The binder covered a surface of a bacterial Ig-like domain-containing protein where β-strands, a short loop and a helical stretch meet, and where aromatic side chains lie among charged ones. All structures and binding effects described here were computed from models of the complex, and none was measured.

Target sequence: MRVWYFVLFVSLPVLAGQPQTTQCTRGDSIRVIEVVYPDGGELPCEVRYTRDGEQQVVWRARNEAGYCEQKAADFVAKQRGWGYQCTLLTQSREVTN

Starting binder sequence: MDDFIKFLKSPEFKRIHRFIRDIVDEMLDYVTQRESSERAKRILEFLKSLREFLDELIYIILQ

Folding the sequences together gives this model.
């Protein structure tokens, strides 16, 4: 009997998207732009915007990988054009316990 | 701030804009589900352009 346990690691699922948090400030005004992945994969994705303590989903995608990341980058650029200074706070899934 | 800008920032306008954006997103999903062809790619490009136009209103609302 031949046992062929070909462990085909090439069938690994596509890794989940990496959440991002960017904080933008101008004087006392603070705004937060986040890319999140509610289901843990690359899709669906959401871009969430916090202003005056209120969070809202501005963009979402179910079938277009990379969409939320691009929209968030564009929106951060808009914030800078409005005079905000923006800093990426977190972009890592490697935070271990 | 002008009355027009105040209207754009109102909760009612945000809800209307959200509904329209959801409709466009649903149309994009529908075309994708229908096993799209070369023709469907042109339709998707049009829908994505419409989505971009609606996003310019978002920048006004969220400034």
């Amino acid at each position: 009997m031949r046992v062929w346990y070909f462990v085909l690691f090439v069938s690994l699922p596509v890794l989940a998207g990496q959440p991002q948090t960017t904080q933008c400030t101008r004087g006392d005004s603070i705004r937060v732009i986040e890319v999140v992945y509610p289901d843990g994969g690359e899709l669906p994705c959401e871009v969430r915007y916090t202003r005056d303590g209120e969070q809202q989903v501005v963009w979402r995608a179910r079938n277009e990988a990379g969409y939320c990341e691009q929209k968030a980058a564009d929106f951060v650029a808009k914030q800078r054009g409005w005079g905000y200074q923006c800093t990426l706070l977190t972009q890592s899934r490697e935070v271990t316990n | 701030m002008d009355d027009f800008i105040k209207f754009l920032k109102s909760p009612e306008f945000k809800r209307i804009h959200r509904f329209i954006r959801d409709i466009v997103d649903e149309m994009l999903d529908y075309v994708t589900q229908r096993e799209s062809s070369e023709r469907a790619k042109r339709i998707l490009e049009f829908l994505k352009s419409l989505r971009e136009f609606l996003d310019e209103l978002i920048y006004i609302i969220l400034q």

The starting design, a 63-residue minibinder, engaged the target mainly through its second and third helices. Helix 2 presented acidic side chains to the target's Arg60 and Arg62, while helix 3 ran across its Val58, Trp59, Tyr67 and Phe75. In each round, a script altered the best design so far, called the template, and the variant was compared with it.

## Round 1: positions 18 and 25

Our calculations indicated that R18Q+D25F favored complex formation. In helix 2, Asp25 had only grazed the target's Arg60, whereas Phe25 lay against Arg60 and Arg62, whose long side chains can accommodate an aromatic ring. Binder Arg21 moved its hydrogen bond from target Tyr67 to the backbone of target Val58, and binder Asp55 bonded to Tyr67 instead. Position 18 made no lasting contact, so the ring was the likelier cause, although it was not tested alone. Both changes entered the template.

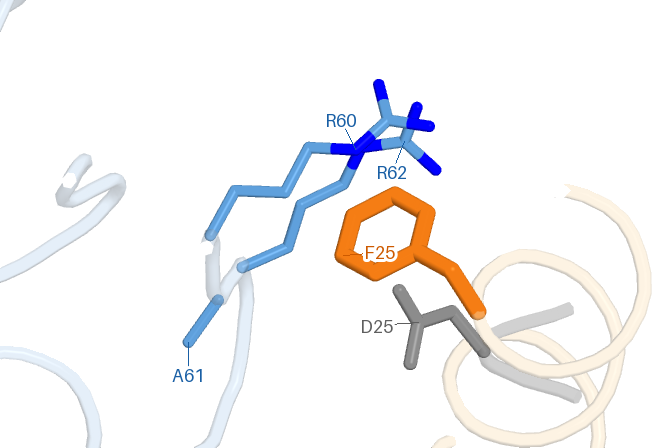
D25F beside target Arg60, Ala61 and Arg62, with the old side chain in gray, the new one in orange and target residues in blue. Only one of the repeated predictions is pictured each time, with dashes for its possible hydrogen bonds; some don't hold up in repeat predictions, and the text doesn't count them.

## Round 2: position 55

The predicted binding call for D55Y was a loss. Asp55, in helix 3, had hydrogen-bonded to the target's Trp59 and Tyr67 and formed a salt bridge with its Lys71. Tyrosine rested against the two rings but made none of these bonds, suggesting that aromatic contact could not replace a well-placed carboxylate. Asp55 was retained.

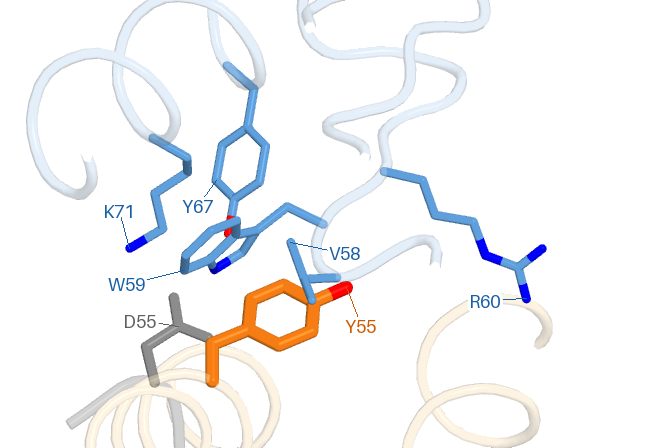
D55Y among target Trp59, Tyr67 and Lys71.

## Round 3: position 48

The K48Y variant was predicted to bind the target less well. Lysine and tyrosine alike only brushed the target's Glu64 from helix 3, while binder Asp55 lost its hydrogen bond to target Tyr67. Removing a positive charge near the glutamate may have mattered, but the local contacts offered little explanation. Lys48 stayed.

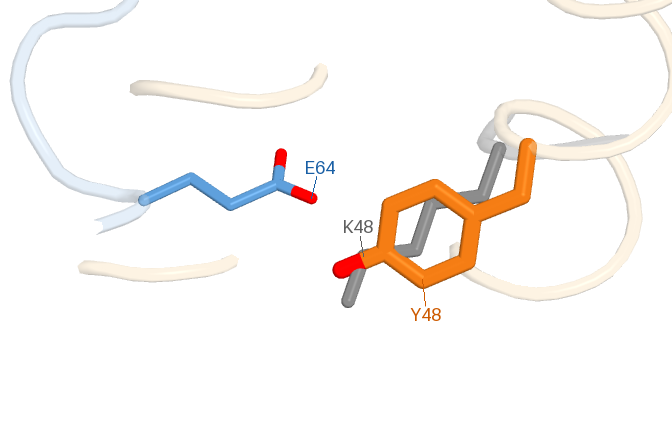
K48Y near target Glu64.

## Round 4: position 63

Q63N was examined next, and modelled binding was essentially unaffected. The binder's last residue still lay against the target's Trp82, and a backbone hydrogen bond switched from target Arg31 to target Arg51. The shorter amide apparently served about as well, and the template kept glutamine.

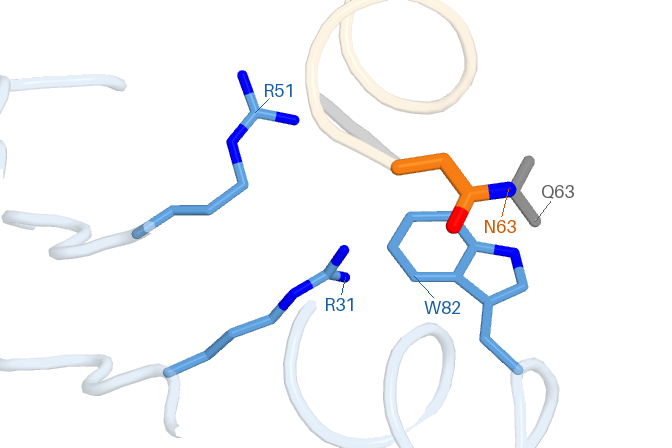
Q63N with target Arg31, Arg51 and Trp82.

## Round 5: position 29

With D29N, the binder likely ranked above the template in predicted binding. Asp29, in helix 2, had lain along the target's Arg62, formed a salt bridge with it and hydrogen-bonded to target Asn63. Asparagine gave up the salt bridge and preserved the rest. The contacts did not explain the gain, though a neutral amide may cost less to strip of water than a carboxylate. D29N was carried forward.

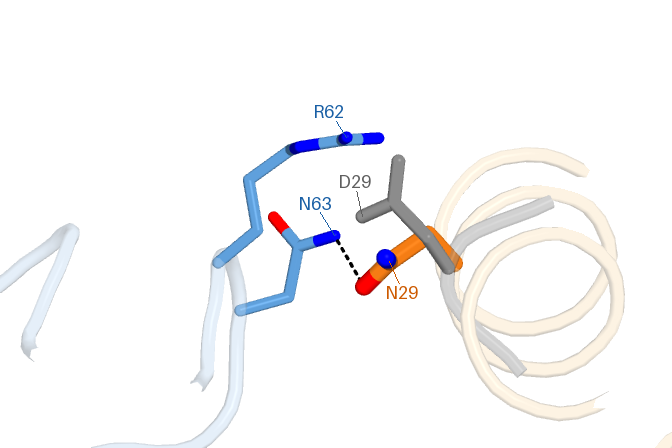
D29N beside target Arg62 and Asn63.

## Round 6: positions 29 and 52

The calculations indicated that N29E+E52D disfavored complex formation. Glu29 met the target's Arg62 and Asn63 much as asparagine had, and position 52 in helix 3 held no steady contact before or after. A cost for restoring negative charge at position 29 would agree with round 5, but the two changes could not be separated. Neither was kept.

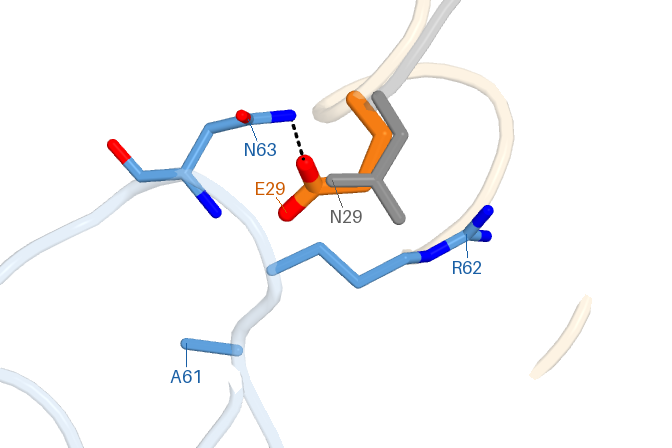
N29E with target Ala61, Arg62 and Asn63.

## Round 7: positions 58 and 59

For I58M+Y59M, the computed binding call was a gain. In helix 3, Ile58 had touched the target's Trp59, and Met58 reached its Val58 as well. Binder Met59 retained the tyrosine's contacts with target Trp59, Phe75 and Lys78, exchanging Trp82 for Asp74. Nearby, binder Glu56 gained a salt bridge to Lys78, Leu62 reached Trp59, and Asp55 shifted its packing from Trp59 to Lys71.

Flexible, unbranched methionines may have let the helix settle more closely onto this aromatic patch, although neither could be credited individually. Both joined the template.

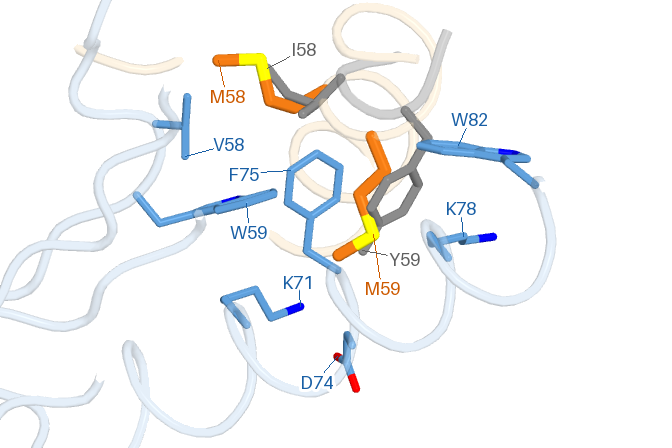
I58M+Y59M against target Val58, Trp59, Asp74, Phe75, Lys78 and Trp82.

## Round 8: positions 39 and 50

The R39E+L50I variant probably bound about equally, according to the models. Neither helix 3 position engaged the target before or after. Binder Lys48 gained a salt bridge to target Glu64, while binder Arg21 lost its hydrogen bond to the target backbone. The template stood.

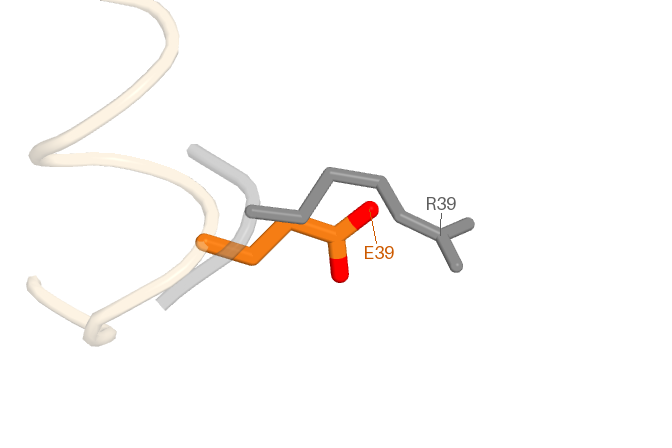
R39E, with no target residue close enough to be drawn.

## Round 9: position 51

When R51H was examined, predicted binding was greatly diminished. The binder's Arg51, in helix 3, had formed a salt bridge with target Glu64 and lain against target Tyr67. With histidine, the complex could not be modelled reliably. This shorter, mostly neutral side chain presumably supplied neither the reach nor the charge required, and arginine was retained.

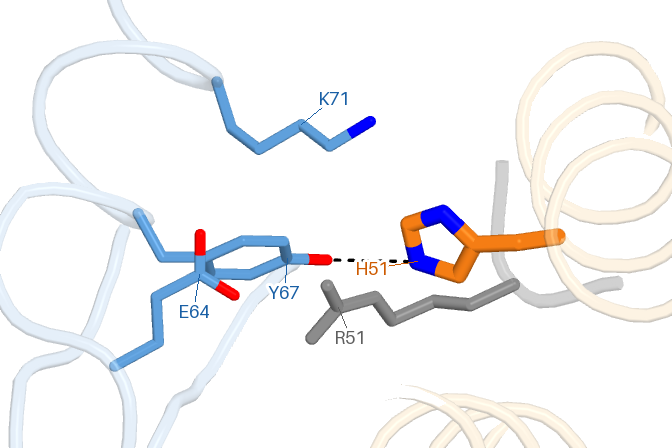
R51H near target Glu64, Tyr67 and Lys71.

## Round 10: positions 18 and 19

With Q18K+F19K, the binder was expected to rank alongside the template. Both helix 2 positions remained clear of the target, which may explain why added positive charge was tolerated. Binder Arg21 again lost its hydrogen bond to target Val58. The pair was not adopted.

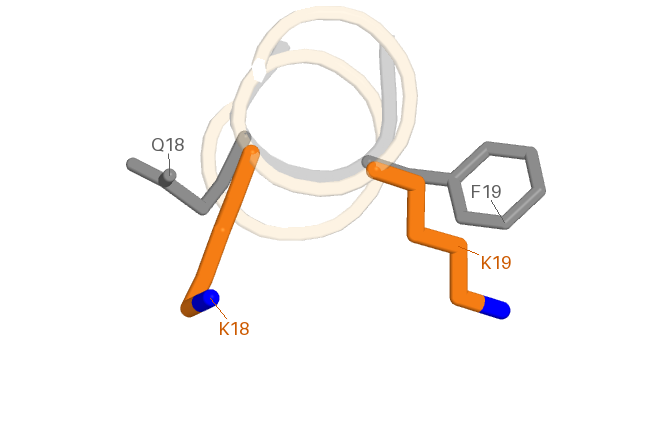
Q18K+F19K, with no target residue near enough to be shown.

## Round 11: positions 26 and 51

Our calculations indicated that E26P+R51I strongly disfavored complex formation. The changes removed the side chains that had bridged to the target's Arg62 and Glu64, respectively, and no dependable binding arrangement emerged. Proline could have distorted helix 2, while isoleucine offered no charge to Glu64. Either might have sufficed, and both were discarded.

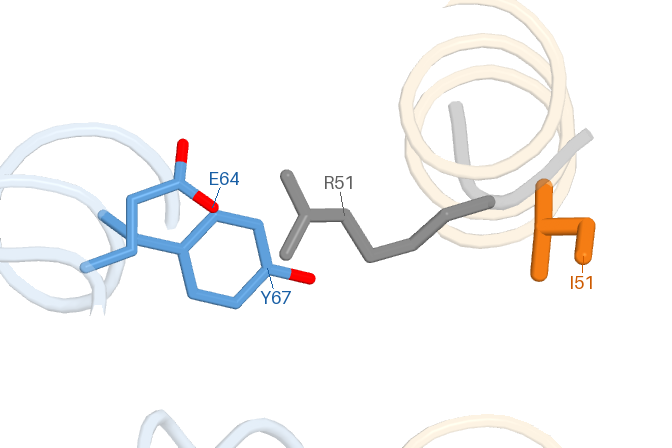
R51I near target Glu64 and Tyr67, with the variant laid onto the earlier design's pose.

## Round 12: positions 26 and 51

The modelled binding call for E26D+R51W was a large loss. The binder's placement was again uncertain. Aspartate preserved the charge that had paired with target Arg62 but shortened its reach, and tryptophan could not form a salt bridge with target Glu64. Because replacing binder Arg51 alone had already been so costly, little could be inferred about position 26. The template was unchanged.

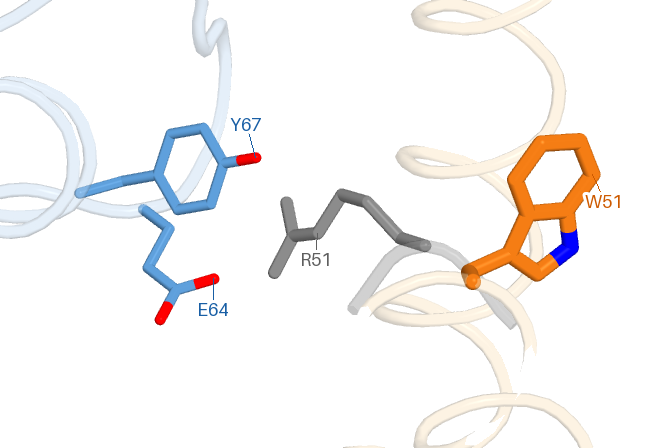
R51W beside target Glu64 and Tyr67.

## Round 13: position 55

The D55Y variant, now made on the methionine-bearing template, was predicted to bind far worse. Tyrosine lay against the target's Val58 and Trp59, forfeiting the aspartate's bonds to Trp59, Tyr67 and Lys71. Binder Glu52 picked up a hydrogen bond to Tyr67, but Glu56 lost target Lys78 and Met58 lost Trp59. The bulky ring seemed to disturb the fit gained in round 7, and Asp55 stayed.

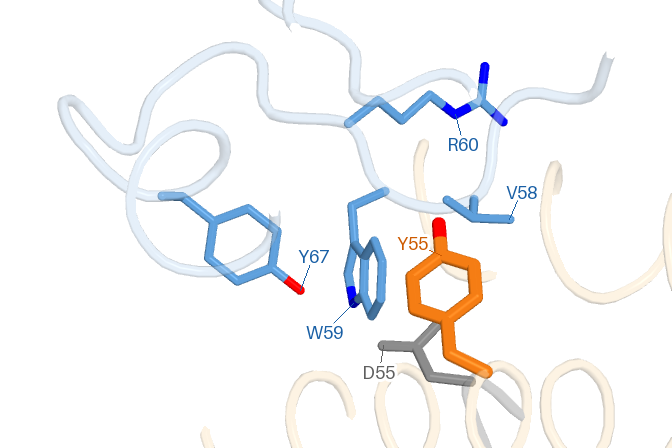
D55Y with target Val58, Trp59, Arg60 and Tyr67, the old binder laid onto the new pose.

## Round 14: position 51

R51M was then examined, and computed binding was sharply diminished. Methionine made no salt bridge to the target's Glu64 and scarcely reached its Tyr67. Binder Glu52 also lost its salt bridge to target Lys71, and Asp55 its hydrogen bond to Tyr67, while new contacts at binder Thr32 and Ile61 did not compensate. A long, flexible side chain thus appeared insufficient without arginine's charged tip. The change was dropped.

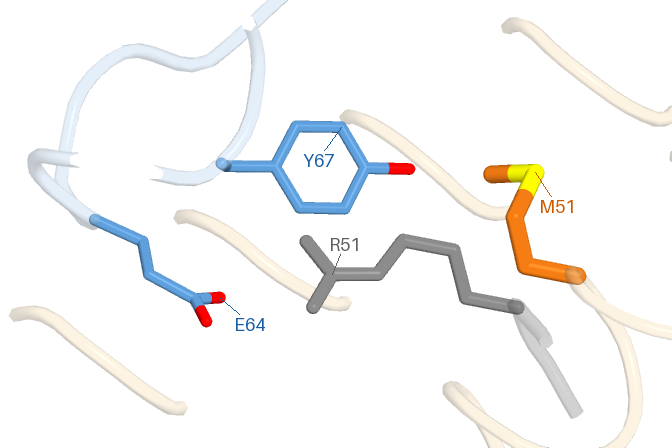
R51M near target Glu64 and Tyr67.

## Round 15: positions 29 and 55

With N29W+D55Y, the binder likely ranked far below the template in predicted binding. Trp29 lay over the target's Arg62 and Asn63 but lacked asparagine's hydrogen bond. Tyr55 touched target Trp59 without the aspartate's polar bonds, and binder Glu56 again lost target Lys78. Since D55Y alone had produced a large loss, the effect of tryptophan remained unresolved. Neither change was kept.

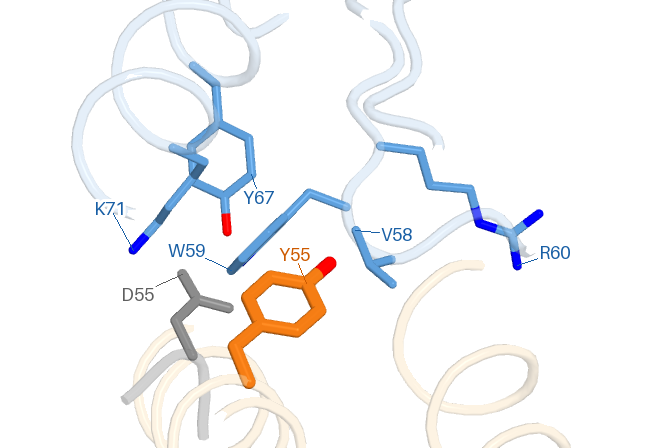
D55Y with target Val58, Trp59, Arg60, Tyr67 and Lys71.

## Round 16: positions 3 and 19

The calculations indicated that D3E+F19K was neutral toward complex formation. Position 3 in helix 1 and position 19 in helix 2 both lay outside the interface. Binder Arg21 once more released the target backbone without evident cost, and the template remained as it was.

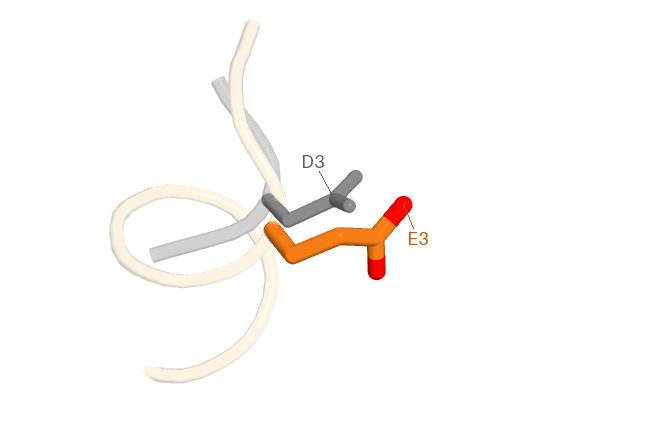
D3E, with no target residue within drawing distance.

## Round 17: positions 19 and 35

For F19K+E35S, the predicted binding call was no appreciable change. Neither position 19 nor position 35, in the loop between helices 2 and 3, held onto the target. The recurring loss of binder Arg21's hydrogen bond in neutral variants suggested that it contributed little. These changes were not carried forward.

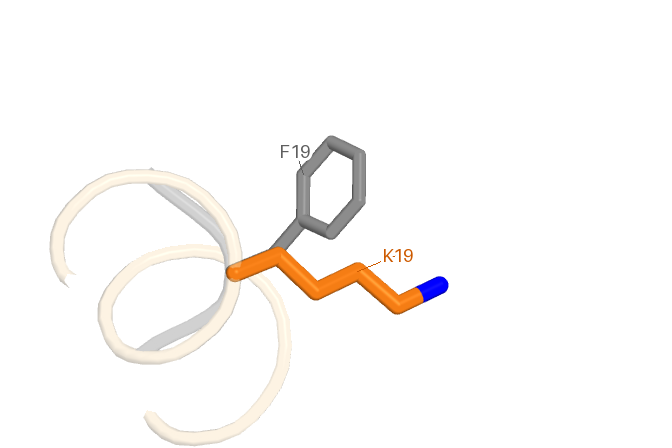
F19K, with no target residue close enough to appear.

## Round 18: positions 25 and 29

The F25Q+N29S variant bound far worse in the predictions. Phe25 had covered the target's Arg60, Ala61 and Arg62, whereas glutamine offered only a hydrogen bond to the Arg60 backbone. Ser29 still bonded to target Asn63 but no longer lay along Arg62, and binder Glu52 and Leu62 lost target Lys71 and Trp59, respectively. Hydrogen bonds apparently could not replace close packing here, though each change's share was unknown. Both were set aside.

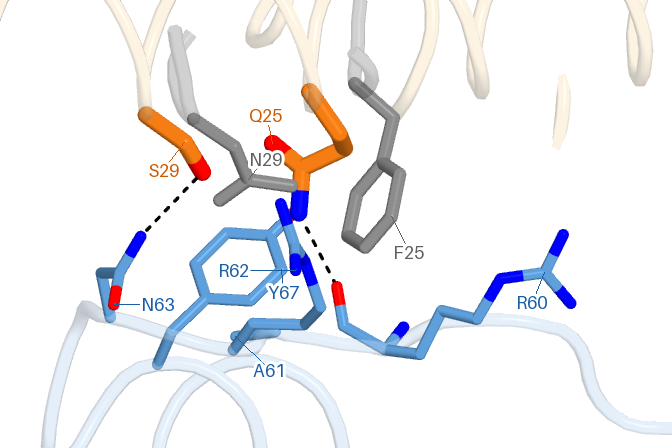
F25Q+N29S with target Arg60, Ala61, Arg62, Asn63 and Tyr67.

## Round 19: positions 55 and 58

On examination of D55L+M58P, modelled binding was greatly diminished. Leu55 touched the target's Trp59 but could not reproduce the aspartate's polar bonds. Pro58 abandoned methionine's contacts with target Val58 and Trp59 and may have bent helix 3. Binder Glu56 also lost target Lys78, and new contacts from binder Arg21, Arg51 and Ile61 did not make up the deficit. Either change could have been responsible, and the template was retained.

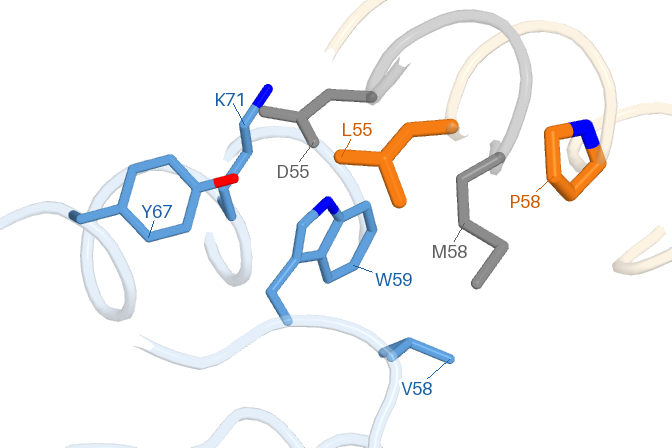
D55L+M58P among target Val58, Trp59, Tyr67 and Lys71.

## What the predictions favored

The best design was the template established in round 7, carrying R18Q+D25F+D29N+I58M+Y59M. It was predicted to bind far better than the starting design, with a confidently modelled interface.

Final binder sequence: MDDFIKFLKSPEFKRIHQFIRDIVFEMLNYVTQRESSERAKRILEFLKSLREFLDELMMIILQ

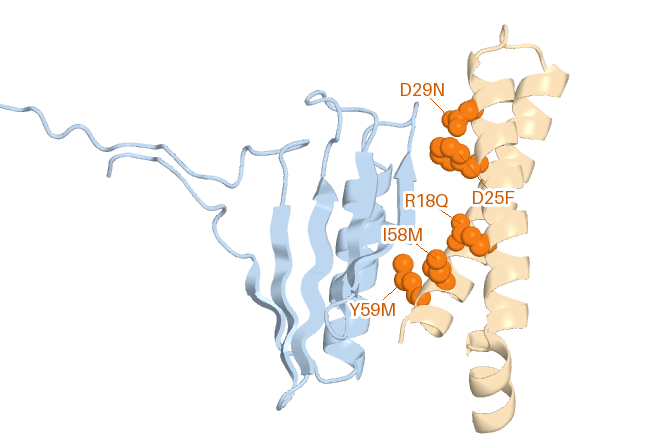
The final complex, with the target in pale blue, the binder in pale orange and side chains that differ from the start as orange spheres.

On helix 3, the predictions favored a long, positive arginine at binder position 51, facing target Glu64 and Tyr67, and a small, acidic aspartate at 55, among target Trp59, Tyr67 and Lys71. Flexible methionines at 58 and 59, supported only as a pair, joined binder Leu62 in covering the target's Val58, Trp59 and Phe75. Binder Glu52 and Glu56 paired with target Lys71 and Lys78.

On helix 2, the models favored an aromatic ring at 25 over the target's Arg60 to Arg62, and a neutral amide at 29 beside its Arg62 and Asn63. Binder Asp22 and Glu26 supplied salt bridges to those arginines, although their importance was never isolated. Positions away from the interface, and the terminal amide, tolerated the changes tried.

The predictions argued against replacing binder Arg51, putting bulky or hydrophobic residues at 55, placing tyrosine at 48 or restoring negative charge at 29. With less certainty, because these changes came in pairs, they also discouraged proline in either contact helix and trading the packing at 25 and 29 for hydrogen bonds alone.